User: The target is A-type ATP synthase subunit F from Archaea.

Target sequence: MEIGVIGSDEFTLGFRLAGVRRVFVADKSNYQEKMQEAIADANIGILAVNAEDLQYLPANMKTKVLDSIQPVVVPVGGDQSDLREKVKKVIGVDLYKTEDE

Starting nanobody, numbered sequentially along the chain: QVQLQESGGGLVQAGGSLRLSCTTSGRTDNTYAYSWFRQAPGEEREFVGAIDKRSTSTYYADSVKGRFTISRDNAKNTFYLQMNSLKTEDTAVYYCAALVVEEDGGAEIYDHYWGQGTQVTVSS

Structure prediction before any mutation:
């Protein structure tokens, strides 16, 4: 089981550099279709999503996605200032090692 | 598949500089980015920096920003890591990598292909 990510090119960039292999590049126009493909991907155990992008889903689909257990869907905020912490939450490793202060 | 070979590692005094080279060969048309990682004994491999092949944008870990620079020489199929103001905590095996993209269904699949590694030792 792998980690996957769905979102804009900008959102997924840090995940790609961090070693996340399965990437679904999506925007408003194709988000629903790409989410269906990501949820159906048997190789993914954890799916990181941009929390702001969930608004592009119909309410019934949003509920199905958030209740999924394979993959487990992990919403991540879209603010780029938090990207390092968001990647750490999803993959459990701080790829931008820093001195904690 | 792409193949990578590092060179230029060695022993250097703290505050000094060192330039690593990574020569690439084989298939490179599906390479998205070139990158450097490092691994100290007993630790996980740590991202150092990357250069996007198409846009030439560069990205660095906070621990090396302002000290390390990545560049490419396409004519020589080589990319570099210029390391300045070296510290003892920079001591590690440095790996170059190519981030390769392929499609699989609705997904893009990203894989790192790794070089053999080169030792950098920074003495006080």
């Amino acid at each position: 089981m792998e980690i996957g990510v769905i979102g804009s090119d900008e959102f997924t960039l840090g995940f790609r550099l961090a070693g996340v292999r399965r990437v679904f590049v999506a925007d408003k126009s194709n988000y629903q279709e790409k989410m269906q493909e990501a949820i159906a991907d048997a190789n993914i155990g954890i799916l990181a999503v941009n929390a702001e992008d969930l608004q592009y889903l119909p309410a019934n689909m949003k509920t199905k996605v958030l209740d999924s257990i394979q993959p487990v869907v992990v919403p991540v905020g879209g603010d780029q200032s938090d990207l390092r912490e968001k990647v750490k939450k999803v993959i459990g490793v701080d790829l931008y090692k820093t001195e904690d202060e | 598949q792409v193949q990578l070979q590092e060179s230029g590692g060695g022993l250097v005094q703290a505050g000094g500089s060192l330039r690593l080279s990574c020569t690439t060969s084989g298939r490179t048309d599906n390479t998205y980015a070139y990158s450097w990682f490092r691994q100290a004994p007993g630790e996980e491999r740590e991202f150092v920096g990357a250069i996007d092949k198409r846009s030439t944008s560069t990205y660095y870990a906070d621990s090396v920003k302002g000290r390390f620079t990545i560049s490419r020489d396409n004519a020589k199929n080589t990319f570099y890591l210029q390391m300045n103001s070296l510290k003892t905590e920079d001591t590690a095996v440095y790996y170059c990598a190519a981030l390769v993209v392929e499609e699989d269904g609705g997904a893009e699949i990203y894989d790192h292909y790794w070089g053999q590694g080169t030792q950098v030792t920074v003495s006080s």

All structures and effects on binding here come from computation rather than experiment.

The first round is Y110->K in the binder's CDR3. What happens?

Model: Y110 rests against target R16 and V23, and its backbone hydrogen bonds to that of target R21. With lysine, predicted binding is weaker, and the binder cannot be placed reliably. A positive side chain probably sits poorly beside arginine. The starting design remains the template, the best design so far.

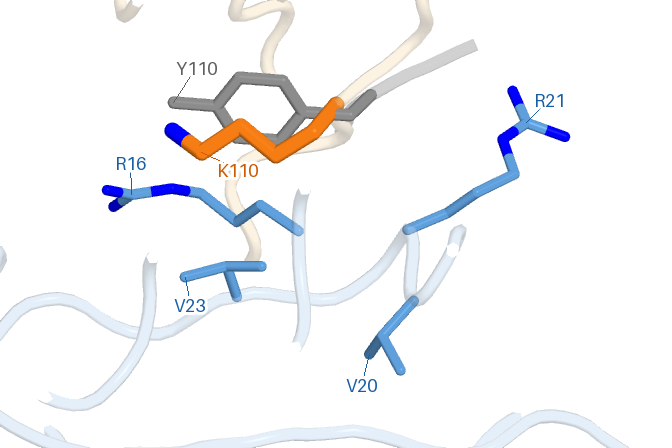
Y110->K near target R16, V20, R21 and V23, with the old side chain gray, the new one orange and target residues blue. Each close-up shows one of several predicted models, with close polar atoms joined by dashes; the text follows the consensus of the predictions, so the two can differ.

User: What about the opposite charge, Y110->E?

Model: Replacing the same ring against target R16 and V23 is computed to be unfavorable, and no dependable pose emerges. Since both charges fare worse, lost packing is a likelier common cause than repulsion.

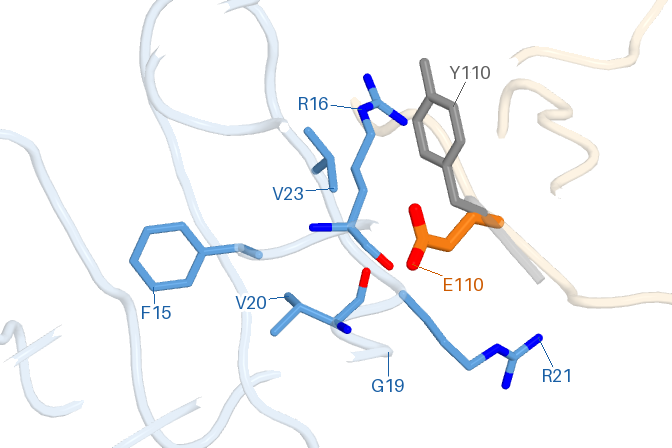
Y110->E among target residues including R16, R21 and V23.

User: And an uncharged swap, Y110->L?

Model: With leucine replacing the tyrosine at target R16 and V23, the design scores below the template. Its placement is uncertain, but the result suggests that hydrophobicity alone cannot stand in for tyrosine's flat ring and hydroxyl.

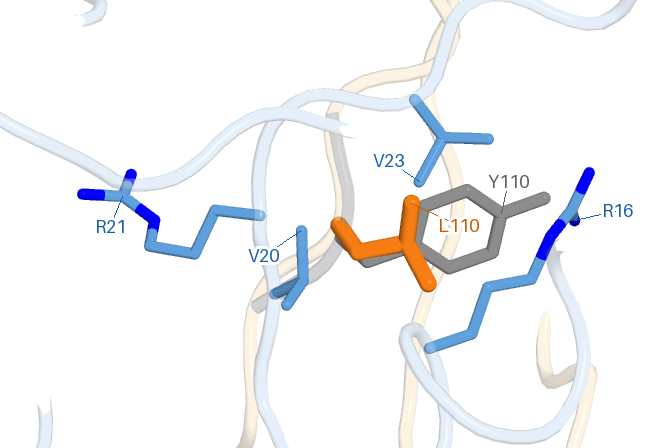
Y110->L beside target R16, V20, R21 and V23.

User: Next door in CDR3, what does I109->Y do?

Model: I109 lies against target R21 and R22. Computed binding goes down with tyrosine, and the model settles on no clear arrangement. A compact side chain may fit along those arginines more easily than a large ring.

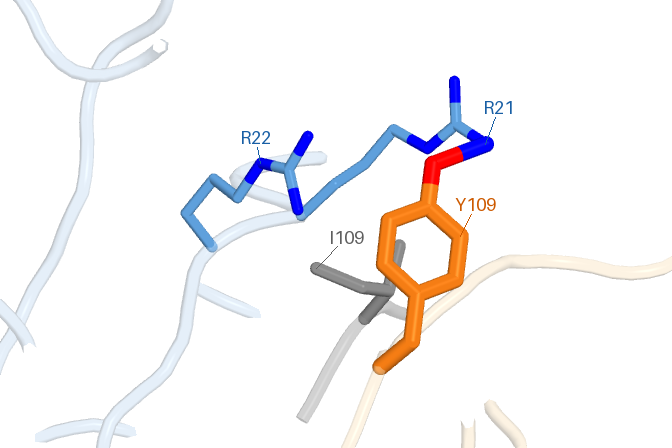
I109->Y with target R21 and R22.

User: How does L99->W fare, also in CDR3?

Model: L99 touches target R16. The swap is predicted to destabilize the complex. There is no trustworthy pose to inspect, though tryptophan could crowd an arginine already flanked by binder Y32 and Y110.

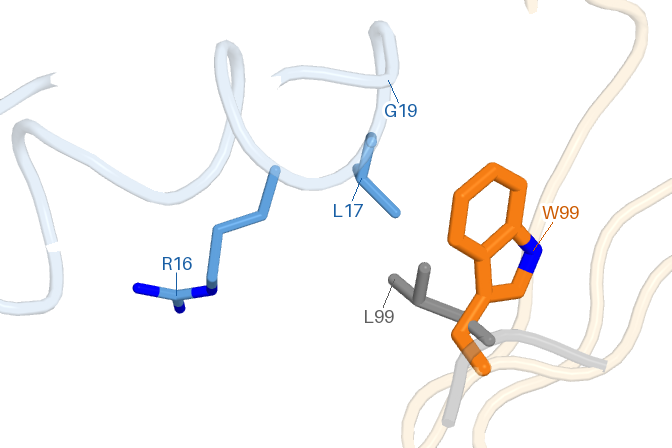
L99->W laid onto the template's pose, near target R16, L17 and G19.

User: What about E108->Y in the same loop?

Model: E108 forms a backbone-to-backbone hydrogen bond with target V23. Predicted binding is weaker with tyrosine, and the binding geometry is unresolved. Tyrosine has the same backbone groups, so that contact does not explain the result.

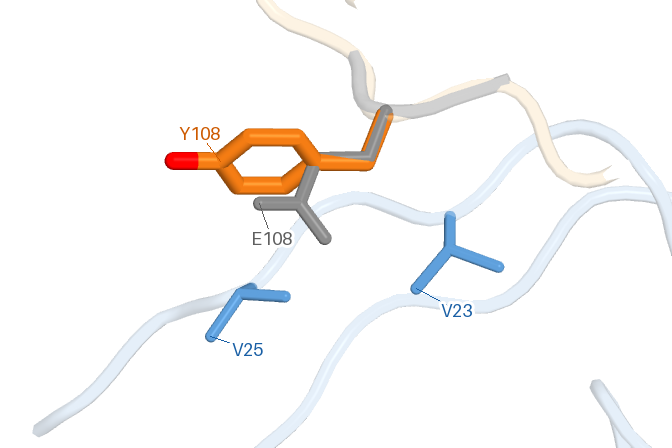
E108->Y next to target V23 and V25.

User: In CDR1, what comes of A33->L?

Model: A33 has no consistent contact with the target. Computed binding goes up with leucine, and this design becomes the template. L33 reaches target L17, and binder framework residue F47 now meets L17 too. The longer side chain probably completes a small hydrophobic cluster on the target's helix, shielding nonpolar surface from water.

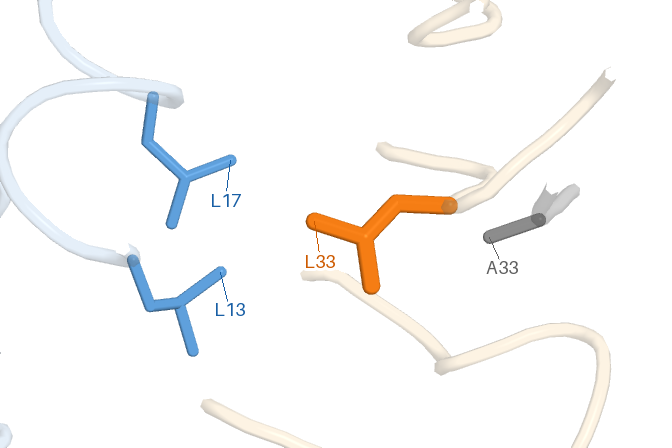
A33->L with target L13 and L17.

User: With L33 in place, how does Y110->W do?

Model: In this template, Y110 hydrogen bonds to target R16, besides packing against target R16 and V23 and pairing with the R21 backbone. Tryptophan scores far below the template and yields no reliable pose. Being aromatic is apparently insufficient, and the double ring may be too bulky here.

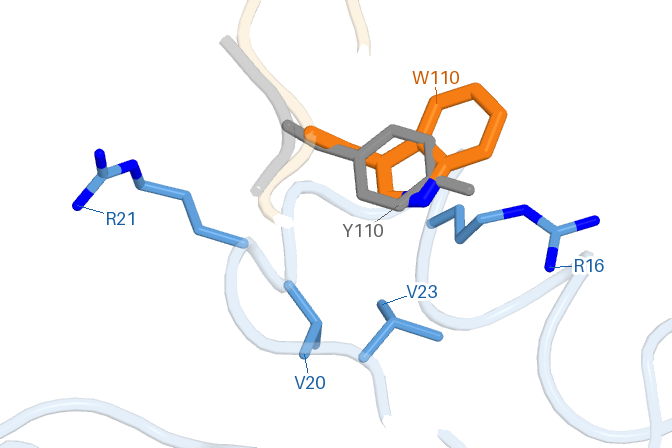
Y110->W near target R16, V20, R21 and V23.

User: And E108->Y on this template?

Model: E108 still pairs with the backbone of target V23. Here the swap is computed to be strongly unfavorable, again leaving the binder's position uncertain. Losing a negative charge near an arginine-rich surface might matter, but the template's contacts do not establish that.

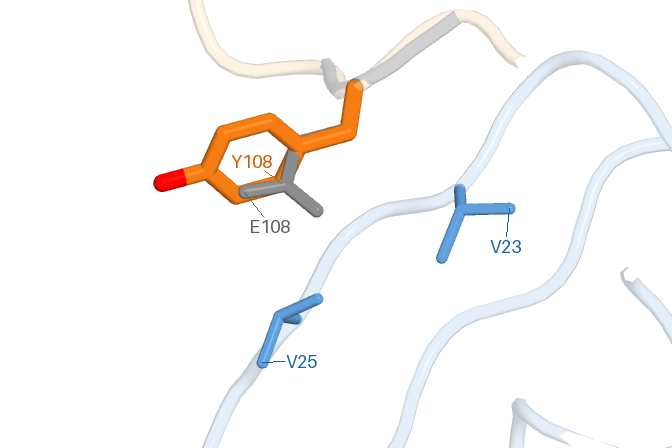
E108->Y alongside target V23 and V25.

User: What happens with Y32->L in CDR1?

Model: Y32 leans on target R16 and hydrogen bonds to it. Predicted binding is much weaker with leucine, and no convincing complex emerges. One possibility is that a fairly bulky, entirely nonpolar side chain makes a poor neighbor for the arginine's charged tip.

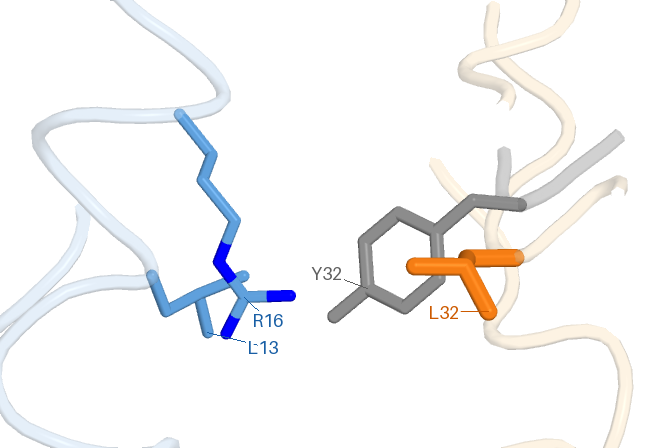
Y32->L with target L13 and R16.

User: Back in CDR3, what about D104->F?

Model: D104 makes a salt bridge with target R22. Computed binding goes down, so the template still carries only A33->L. Phenylalanine finds no lasting partner on the target, which suggests that the swap gives up a charge pair without gaining any packing.

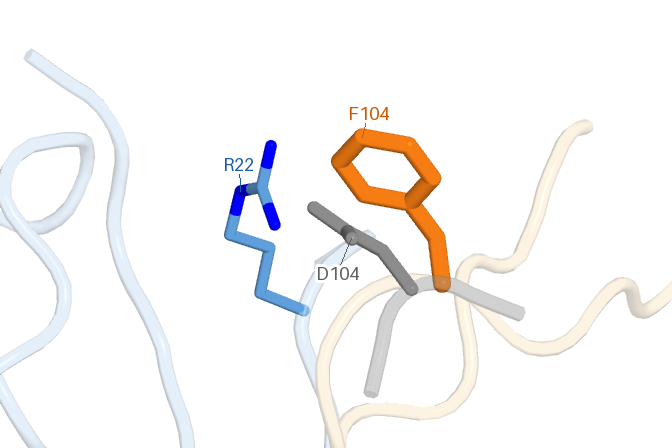
D104->F beside target R22.

User: In CDR2, how does D52->I turn out?

Model: D52 makes no persistent contact with the target. The swap is predicted to stabilize the complex greatly, and it joins A33->L in the template. I52 only grazes target L13, while binder Y32 gains a hydrogen bond to target D9. These modest contacts hardly explain so large an effect. Part of it may come from removing a charge beside the hydrophobic patch, since stripping water from an unpaired aspartate is costly.

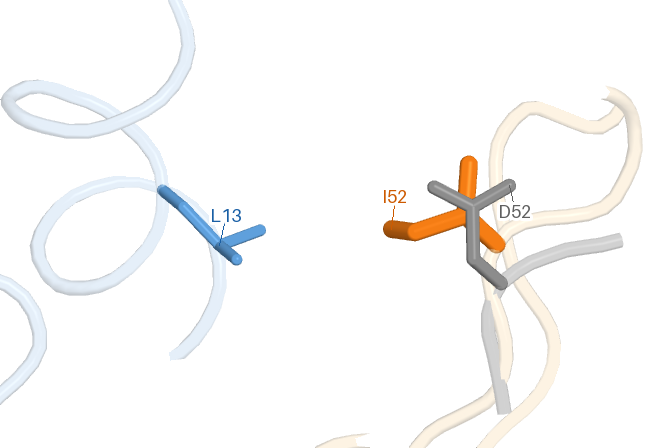
D52->I next to target L13.

User: What does Y110->I do from there?

Model: Y110 retains its packing against target R16 and V23, its hydrogen bond to R16 and its backbone pairing with target R21. With isoleucine, computed binding goes down sharply, so tyrosine stays.

I110 keeps the backbone pairing and touches all three residues, but its side chain cannot hydrogen bond to R16. Binder L99 gains contact with target L17, and binder E108 meets target V25 and forms a salt bridge with R16. Meanwhile, binder Y32 loses its hold on target D9 and R16. Tyrosine at 110 may organize the surroundings of R16 in a way that the added contacts cannot replace.

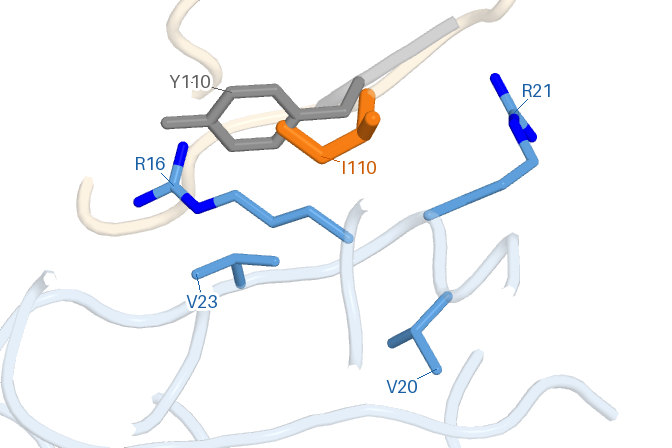
Y110->I among target R16, V20, R21 and V23.

User: How about Y32->T?

Model: Y32 hydrogen bonds to target D9 and R16 and rests against R16. Threonine scores above the template and is carried forward with L33 and I52. T32 has no steady partner on the target, and binder Y110 loses its hydrogen bond to R16, but binder I52 now packs properly against target L13.

A small polar residue may let the hydrophobic patch close up while being a more tolerable neighbor for R16 than leucine. The leucine round uses a template without I52, however, so the comparison is imperfect.

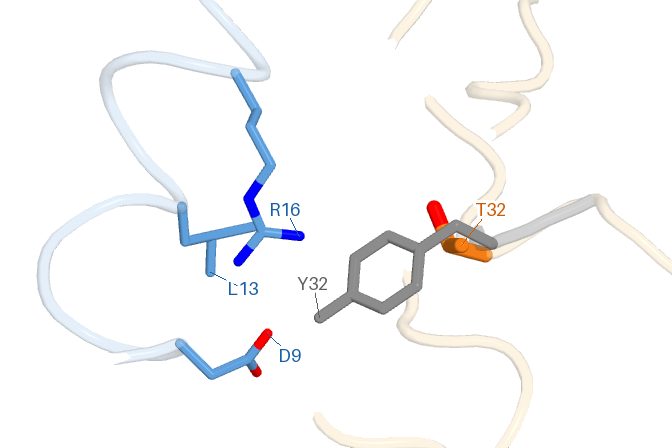
Y32->T with target D9, L13 and R16.

User: What is the effect of L99->Q?

Model: L99 still sits against target R16. Glutamine is computed to be unfavorable, and the template keeps leucine. Q99 preserves the packing and adds hydrogen bonds to the side chain and backbone of R16, while binder T32 also bonds to that arginine. These bonds probably fail to repay the cost of taking a polar amide out of water.

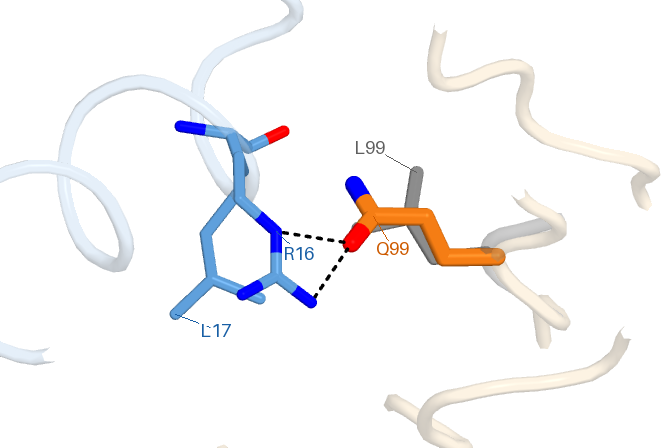
L99->Q near target R16 and L17, with the old binder laid onto the new pose.

User: And Y110->W, now that binder position 32 is smaller?

Model: Y110 lies against target R16 and V23 and pairs with the backbone of target R21. Predicted binding is much weaker with tryptophan, and the pose is again unreliable. Shrinking residue 32 apparently does not make the larger ring acceptable.

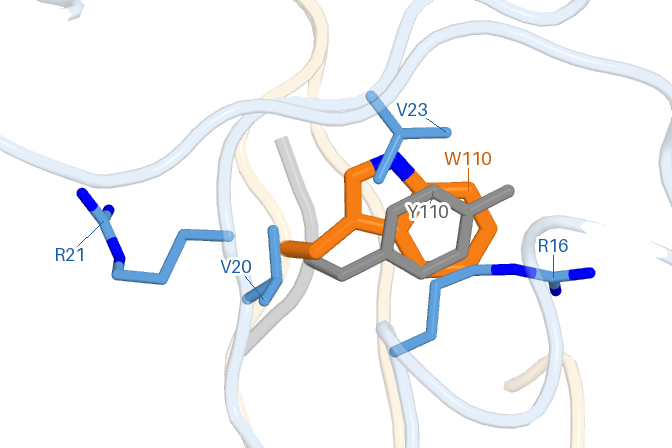
Y110->W laid onto the template's pose, beside target R16, V20, R21 and V23.

User: Which design is best overall?

Model: The template carrying Y32->T, A33->L and D52->I, whose predicted binding is much stronger than that of the starting design. Its interface is modelled with confidence.

Its sequence: QVQLQESGGGLVQAGGSLRLSCTTSGRTDNTTLYSWFRQAPGEEREFVGAIIKRSTSTYYADSVKGRFTISRDNAKNTFYLQMNSLKTEDTAVYYCAALVVEEDGGAEIYDHYWGQGTQVTVSS

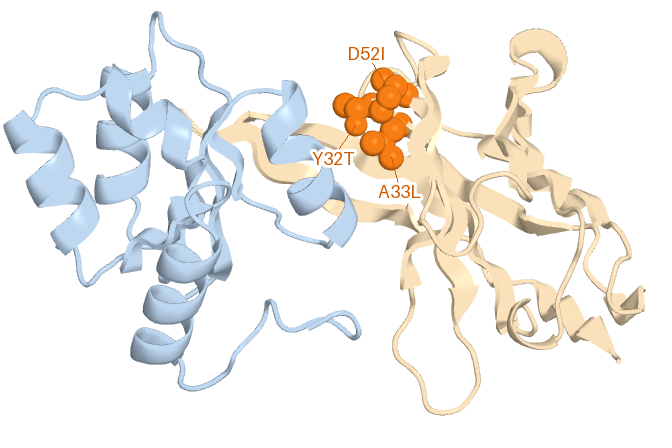
The whole complex, with the target pale blue, the binder pale orange and the side chains changed by Y32->T, A33->L and D52->I as orange spheres.

User: What does this target want from a binder?

Model: The predictions favor hydrophobic cover for two leucines on the target's helix. Binder I52 and Y59 meet target L13, while binder L33, F47 and H112 meet target L17. Alongside L33 and I52, a small polar threonine at binder position 32 is preferred to tyrosine, even at the cost of hydrogen bonds.

They also favor a CDR3 that runs along the target's strand and adjoining loop, with binder E108 and Y110 pairing backbone to backbone with target V23 and R21. Tyrosine at 110 outscores every replacement tried. Medium aliphatic side chains suit binder position 99, against target R16, and position 109, against target R21 and R22. Binder D104 and D111 supply negative charges for target R22 and R21, respectively. Binder A107 touches target F24 and the binder's G106 backbone bonds to target K34, though no round tests these two positions or D111.

The predictions argue against replacing binder Y110, putting large aromatics at 99, 104, 108 or 109, using leucine at 32 or glutamine at 99, and leaving aspartate at 52 beside the hydrophobic patch.